# Tuning a minibinder against an archaeal ArsR-type protein

The target is an ArsR-type helix-turn-helix domain protein from a Thermoprotei archaeon. Its site combines an exposed strand near the C terminus with a neighbouring helical surface.

Target sequence: MKIKIKRRIPIEEIWRIISDYEYKYGSLEKLKALASLDNTLKVKLEDWLHALRALREYEEEGEEIFAKEEEIDPAIVKRLLSKNMVQLLIEVEKGVDSISDLARKLGRSTPNVYKDLQFLHQHGLISFLKRGRYIIPYLLIEEIYIEF

Starting 67-residue minibinder: MKKKGKYIRARIPFKPDPEYDGELHVNIELSDDPNFEGPDSLVIAFNGDVFEELKEIVEKIKKKYAQ

Here is the predicted structure of the unmutated complex.
Amino acid sequence: MKIKIKRRIPIEEIWRIISDYEYKYGSLEKLKALASLDNTLKVKLEDWLHALRALREYEEEGEEIFAKEEEIDPAIVKRLLSKNMVQLLIEVEKGVDSISDLARKLGRSTPNVYKDLQFLHQHGLISFLKRGRYIIPYLLIEEIYIEF
Amino acid sequence: MKKKGKYIRARIPFKPDPEYDGELHVNIELSDDPNFEGPDSLVIAFNGDVFEELKEIVEKIKKKYAQ
């Protein structure tokens, strides 16, 4: 069973990738020079160039257009597609005003809902935005493909 | 083995349909192309444990198209 996910890449993740490469290598030009001498660094150069291109596309077309398909561990998807998690994902996509609002709509305790949201966030499946004093989850998942 | 429906995948968009509140709509695609270009499609709505229910339905579809 092969499982792929198409998810939106939030701009904070793109910036974090770029910042990590700048910290490690100093500049793109410095990494280019090092990569000419070391094939293992060519992969890192391509990762950095990909992140810079993704940032440019975000600035031109917005976050919704920049999405990526990648393989995902079936165990993560099994939990993602469990009854309680599916209901959570549906309510998040419909729109909620806060984490507490989500918990109320689900009829679940806020700590248990927060635990599920942290699992999703850890795996890049949701992000959070701040609206005033409230924290609002939103999905990064566009589609899941399960090949049988 | 019949050639039609040689490849089966579920495509699960996370975009709620306002007419089907509380349900996840799954597109079960059947194709003779491993890249799923131009597939036949069946839409099934789930409100339970989607992963296990989906596996059961796919096994039934495989038996039907293997005959």
């Amino acid at each position: 069973m092969k499982i792929k996910i198409k998810r939106r890449i939030p701009i904070e993740e793109i910036w974090r990738i770029i910042s990590d490469y700048e910290y490690k290598y100093g500049s793109l030009e410095k990494l280019k020079a090092l990569a000419s001498l070391d094939n293992t660094l060519k992969v890192k150069l391509e990762d950095w160039l990909h992140a810079l291109r993704a940032l440019r596309e975000y600035e031109e077309e917005g976050e919704e257009i920049f999405a990526k398909e990648e393989e995902i561990d079936p165990a993560i998807v099994k939990r993602l597609l469990s009854k309680n998690m599916v209901q959570l994902l549906i309510e998040v996509e419909k729109g909620v005003d806060s984490i507490s609002d989500l918990a109320r709509k689900l009829g679940r305790s806020t700590p248990n809902v927060y635990k599920d949201l942290q699992f999703l966030h850890q795996h890049g499946l949701i992000s959070f935005l701040k609206r005033g004093r409230y924290i609002i989850p939103y999905l990064l998942i566009e589609e899941i493909y399960i090949e049988f | 083995m019949k050639k039609k429906g040689k490849y089966i995948r579920a495509r699960i968009p996370f975009k709620p349909d306002p007419e089907y509140d509380g349900e996840l709509h799954v597109n079960i695609e059947l194709s003779d192309d491993p890249n799923f270009e131009g597939p036949d499609s069946l839409v099934i709505a789930f409100n339970g444990d989607v992963f296990e229910e989906l596996k059961e339905i796919v096994e039934k579809i495989k038996k039907k198209y293997a005959q």

All structures and binding effects here are computed predictions, not measurements.

Initially, binder residues 8 to 14 pair with target E142 to F148, while the binder's helix lies against target M1, L81 and F148. Each round mutates the parent, the best design so far.

## Round 1

R9Q, E23Q and F51K are predicted to impair binding severely, leaving no reliable pose. In the parent, helix residue F51 nestles among target M1, V77, K78, L81 and I146, a largely greasy patch that probably suits lysine poorly. Strand residue R9, against target Y145 and E147, changes too, as does peripheral E23, so the blame is shared.

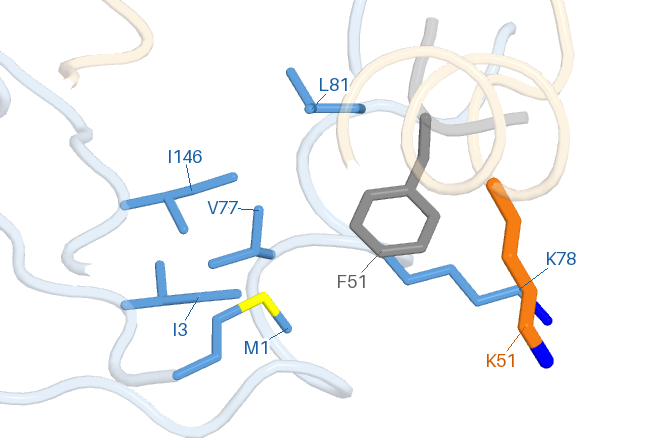
F51K near target M1, V77, K78, L81 and I146, with the old side chain gray, the new orange and the target blue. Here and below, any dashes link polar atoms that lie close in one sampled model; only those that persist from model to model count as bonds in the text.

## Round 2

With I8T, F14G, P16M and D49M, the binder is far less likely to bind, by the model, and cannot be placed confidently. Glycine removes the F14 ring from target L89, L139, I141 and I144, plausibly the largest cost. The other mutations alter the paired strand and loops beside target E93 and K83.

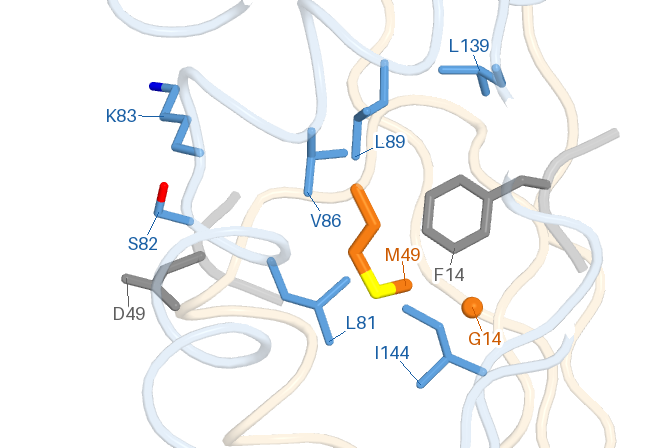
F14G and D49M, laid onto the parent's pose, near target L81, K83, L89 and I144.

## Round 3

R11N, I12V and F51D are expected to hurt badly, and no convincing complex forms. On the binder's strand, R11 gives up the charge that pairs with target E143, and I12 shortens beside target L81. Aspartate at 51 again puts charge into a hydrophobic patch, a likely liability.

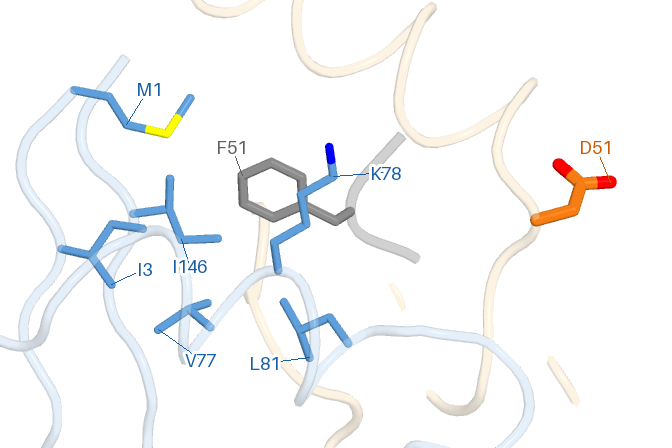
F51D, laid onto the parent's pose, among target M1, V77, L81 and I146.

## Round 4

Together, E23Y, F51L and K62R are predicted to improve binding, and this design becomes the parent. L51 stays hydrophobic but has a smaller footprint, target M1 and K78. Near the helix end, R62 still leans on target F148 and adds a hydrogen bond to its backbone, while loop residue Y23 only grazes target I90.

Elsewhere, binder D49 gains a hydrogen bond to the target K83 backbone, while F14 loses its bond to target E142 and E52 its salt bridge to target K78. Arginine's reach may help, but no mutation is isolated.

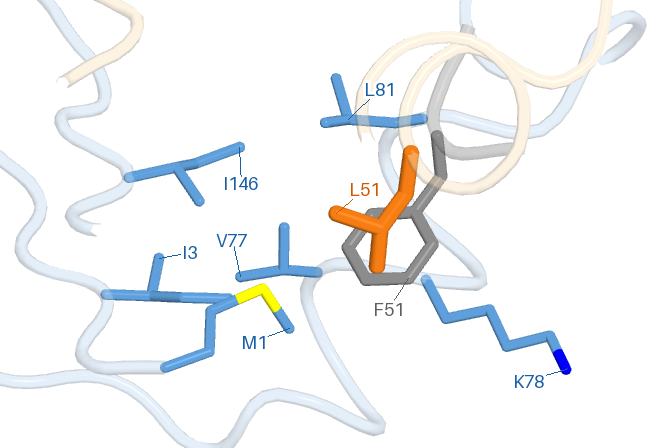
F51L beside target M1, K78, L81 and I146.

## Round 5

P13F, G48P and V50D make the design much less likely to bind, by the model, with no dependable pose. In the parent, V50 starts the helix, touching target L81 and hydrogen bonding to its backbone. Aspartate suits that surface poorly, and proline may distort the preceding loop. P13, on the strand, has little contact to lose.

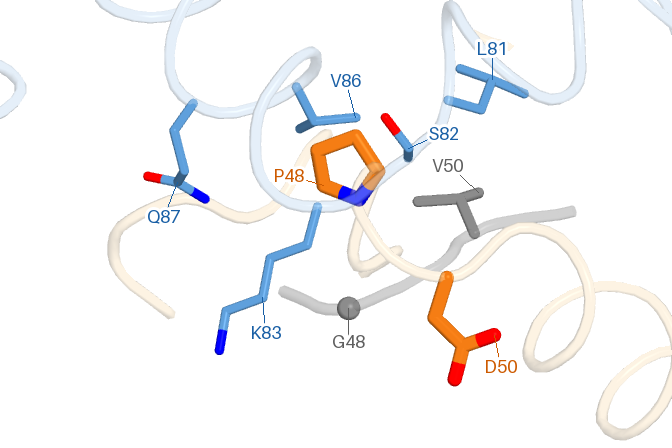
G48P and V50D, laid onto the parent's pose, near target L81, S82 and K83.

## Round 6

The combination F14Y, K55L and R62V is expected to hurt. Y14 keeps most of its hydrophobic neighbours and bonds to the backbones of target L80 and E142. On the helix, L55 shifts from target M1 to I146, and V62 touches target F148 but cannot hydrogen bond through its side chain. That loss, along with binder D49's backbone contact, may outweigh the gains.

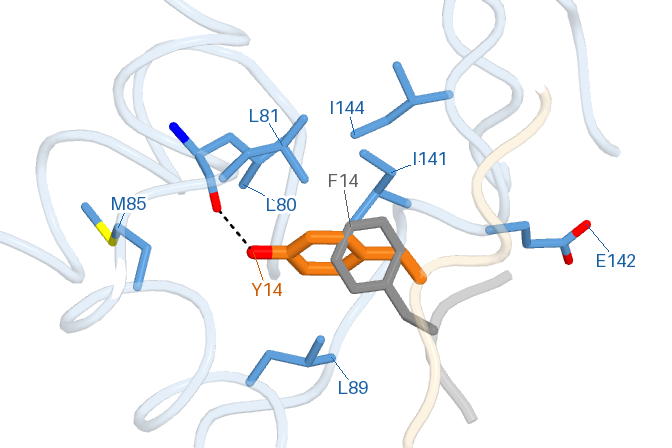
F14Y among target L80, L89, I141 and I144.

## Round 7

A10L, L51A, E52S and K55F are predicted to impair binding. L10 keeps its strand pairing and adds contact with target I146 and F148, and F55 also reaches F148. However, A51 trades target M1 and K78 for L81, S52 leaves the interface, and binder D49 and R62 lose their hydrogen bonds. Extra bulk nearby apparently fails to compensate.

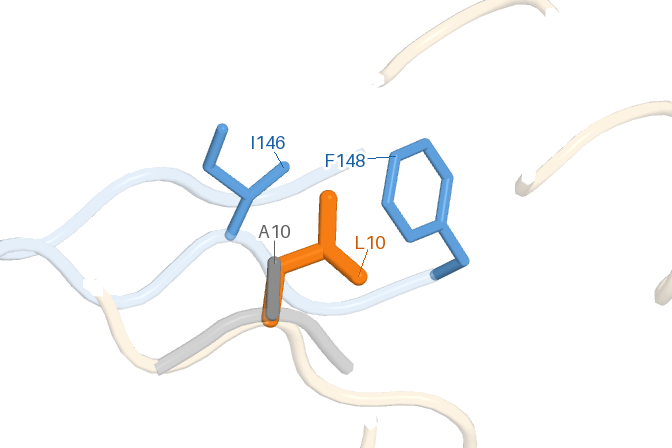
A10L beside target I146 and F148.

## Round 8

By the model, R9V, R11K, L54M and V58F leave the binder far less likely to bind, with its position uncertain. Both strand arginines lie over target Y145 and near glutamates, and valine supplies neither their reach nor their charge. Phenylalanine at 58, next to M54 on the helix, might also crowd target F148.

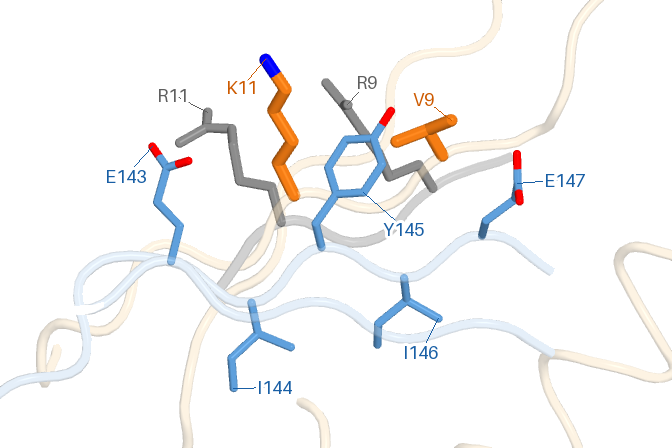
R11K and R9V opposite target E143, Y145 and E147.

## Round 9

R9Y, A10F, F14Y and Y23K are expected to hurt greatly, and the pose becomes unreliable. Y14 still allowed docking in round 6, and position 23 is peripheral. Suspicion therefore falls on the strand, through losing R9 or forcing a ring in opposite target I146.

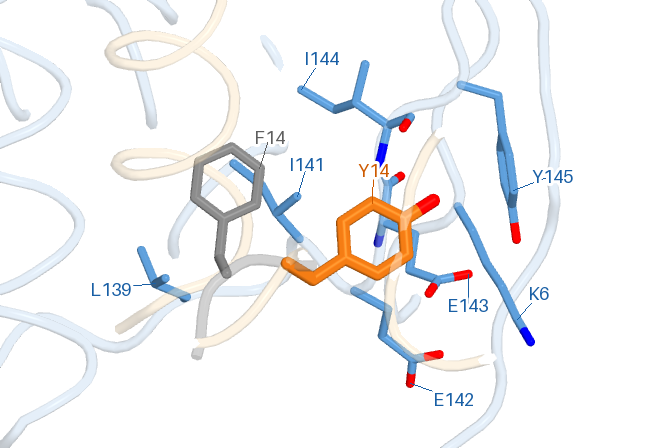
F14Y, laid onto the parent's pose, near target L139, I141 and I144.

## Round 10

Y23P, V50D and L51F are predicted to impair binding. P23 still only brushes target I90, and F51 regains target L81 and I146. D50, though, loses both the hydrophobic contact and the backbone bond to L81, a plausible cause. A pose survives, so V50D alone may not explain round 5.

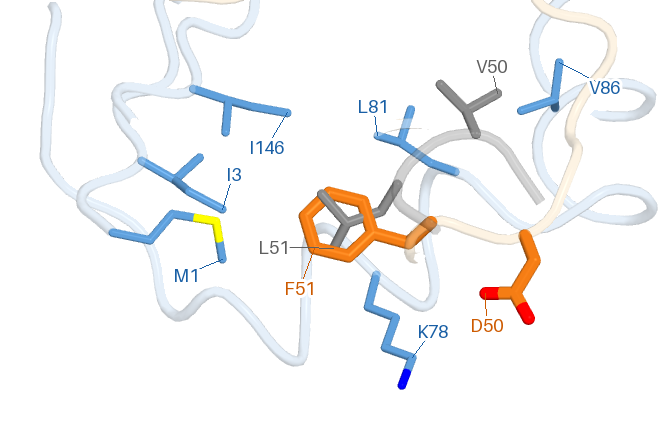
L51F and V50D near target M1, K78, L81 and V86.

## Round 11

With R9P, I12A and F14L, predicted binding is severely impaired and no trustworthy pose remains. Proline lacks an amide hydrogen and fits strands badly, so it may disrupt pairing. The smaller side chains at 12 and 14 also offer less to target L81 and its hydrophobic neighbours.

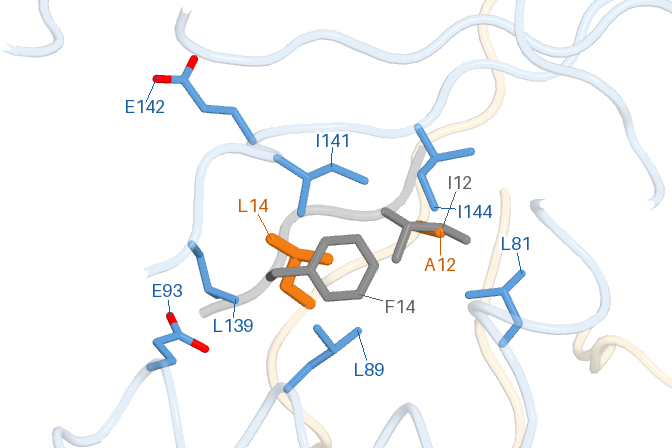
F14L and I12A near target L81, L89, I141 and I144.

## Round 12

P13D, L24Y and K55E are expected to hurt substantially. D13 brings a negative charge close to target E143, which probably repels it. Y24, on the second strand, adds target L81 to its V86 contact, and E55 still touches target M1. Meanwhile, binder D49 and V50 lose their bonds to the target backbone, suggesting that this region is pushed out of place.

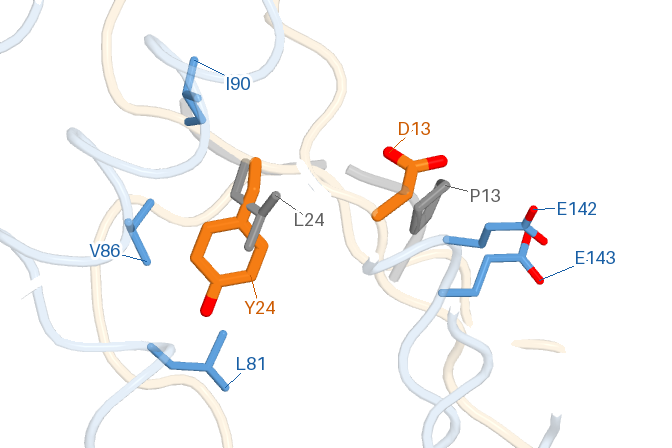
L24Y and P13D near target L81, V86 and E143.

## Round 13

The variant carrying I12V, P16E and G48P is much less likely to bind, by the model, and finds no settled pose. I12 shortens beside target L81, and loop residue 16 turns acidic beside target E93 and K94. G48P recurs from round 5, hinting that the loop facing target K83 needs glycine's backbone freedom.

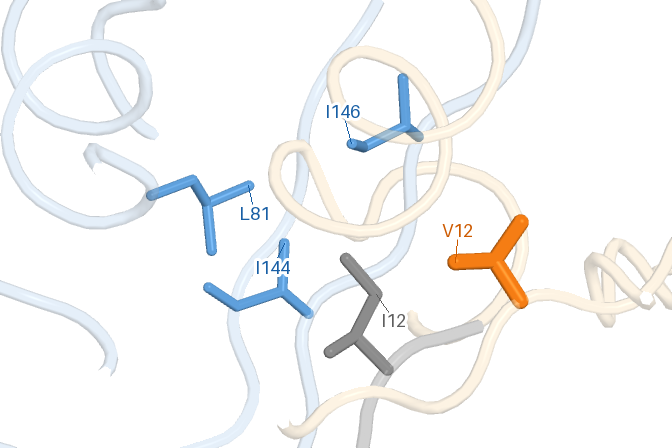
I12V, laid onto the parent's pose, near target L81, I144 and I146.

## Round 14

D17Y, D21E, G38D and F46L are predicted to improve binding, and all four pass into the new parent. Positions 17, 38 and 46 make no lasting target contact before or after. In its loop, E21 gives up the salt bridge to target K94 but escapes the like charge of target E91.

Binder F14 regains its backbone bond to target E142, P13 meets target E143 and L24 reaches target I90, although I12 and F14 leave target L81. The benefit may be indirect, and the contacts do not identify its source.

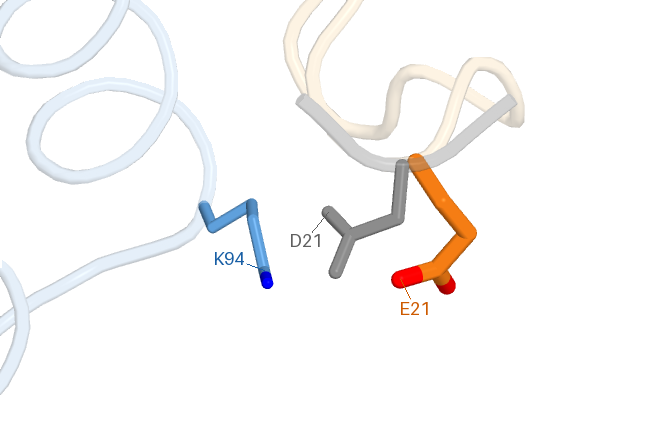
D21E beside target K94.

## Round 15

E21G, N47F and K55E are expected to hurt. Loop positions 21 and 47 lose their faint target contacts, while E55 stays against target M1. Binder L24 slips off target I90, and binder K15 approaches the like charge of target R8. These small shifts explain the result only partly.

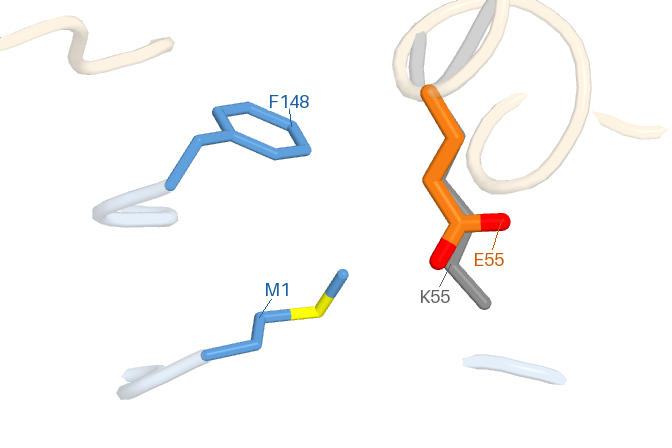
K55E near target M1 and F148.

## Round 16

G22I, K55W and R62L are predicted to impair binding drastically, with no credible pose. G22 hydrogen bonds to target Q87 through its backbone, a geometry that branched isoleucine may disturb. Leucine cannot reproduce R62's bond to target F148, and tryptophan adds considerable bulk beside target M1.

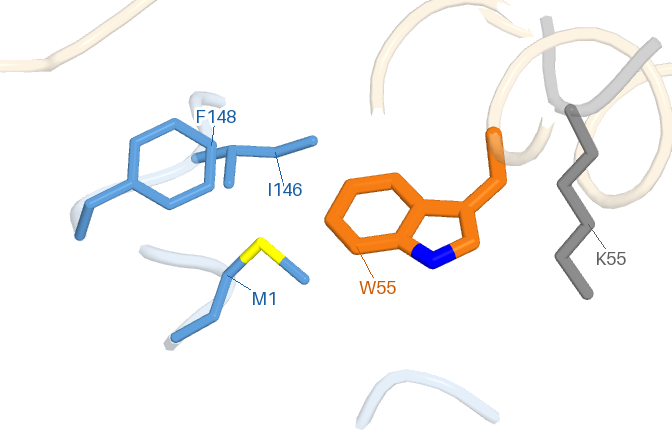
K55W near target M1, I146 and F148.

## Round 17

R11Q, F14L and E21A leave predicted binding about the same, so the parent stays. Q11 keeps target Y145 but loses the E143 salt bridge. L14 lets go of target L89 while retaining I141, I144 and the E142 backbone bond, and A21 makes no contact. Binder K15 forms a salt bridge with target E93, perhaps compensating.

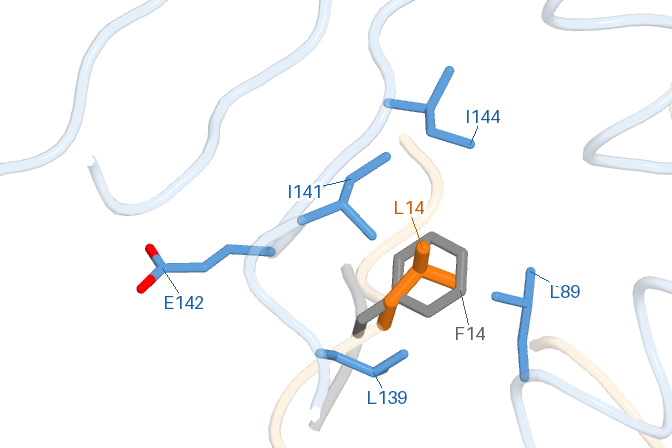
F14L among target L89, I141, E142 and I144.

## Round 18

I12V, P13F, P16E and L51F are expected neither to help nor to hurt appreciably, and are not kept. V12 and F51 both reach target L81, F13 stays against target E143, and E16 meets target K94. Against those gains, binder G22, G48 and D49 lose hydrogen bonds. Tolerating V12, F13 and E16 here strengthens the case against G48P in rounds 5 and 13, although the parent differs.

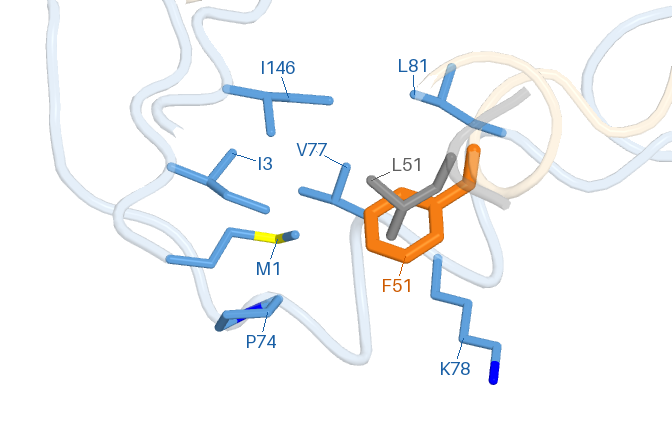
L51F among target M1, V77, K78 and L81.

## Round 19

With K6E, N27E, L42I and E56K, the design is about as likely to bind as its parent, by the model, and is not adopted. None of these loop, strand or helix positions holds a target contact before or after. Binder G48 loses its backbone bond to target K83 at no evident cost.

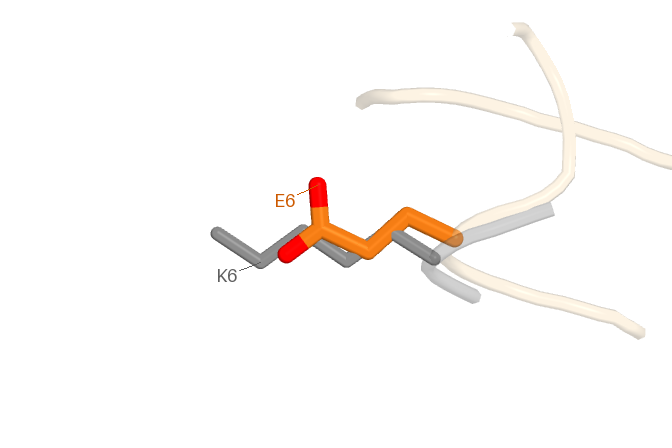
K6E, with no target residue close enough to be drawn.

## What this target wants

The best design comes from round 14 and carries D17Y, D21E, E23Y, G38D, F46L, F51L and K62R. Its modelled interface is confident, and it is predicted to bind better than the start.

Final sequence: MKKKGKYIRARIPFKPYPEYEGYLHVNIELSDDPNFEDPDSLVIALNGDVLEELKEIVEKIRKKYAQ

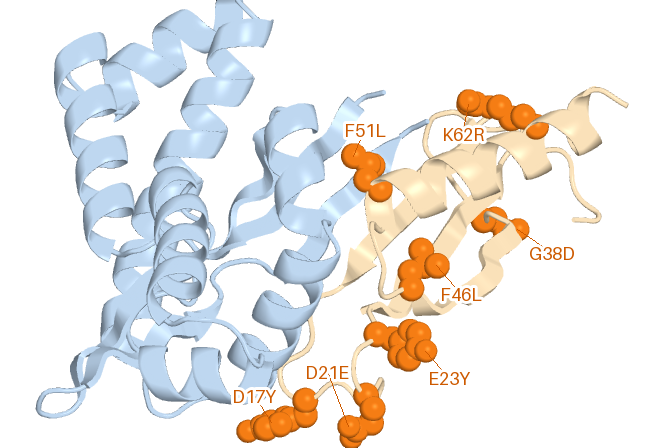
The final complex, with the target pale blue, the binder pale orange and side chains that differ from the start as orange spheres.

The predictions favor an intact binder strand from 8 to 14, paired with target E142 to F148. Arginine at 9 looks worth keeping, since every variant replacing it loses its pose, though always alongside other mutations. The salt bridge at 11 appears negotiable. Position 14 wants a sizeable hydrophobe, phenylalanine or leucine, against target I141 and I144.

On the binder's helix, the model favors valine at 50 against target L81, leucine or phenylalanine at 51, and arginine at 62 to reach the target F148 backbone. L54 and V58 supply hydrophobic contact with the same residue.

Designs fare worse in the predictions with charge at 50 or 51, aspartate at 13 beside target E143, or replacements for the loop glycines at 22 and 48. Because every round combines mutations, these preferences remain inferences.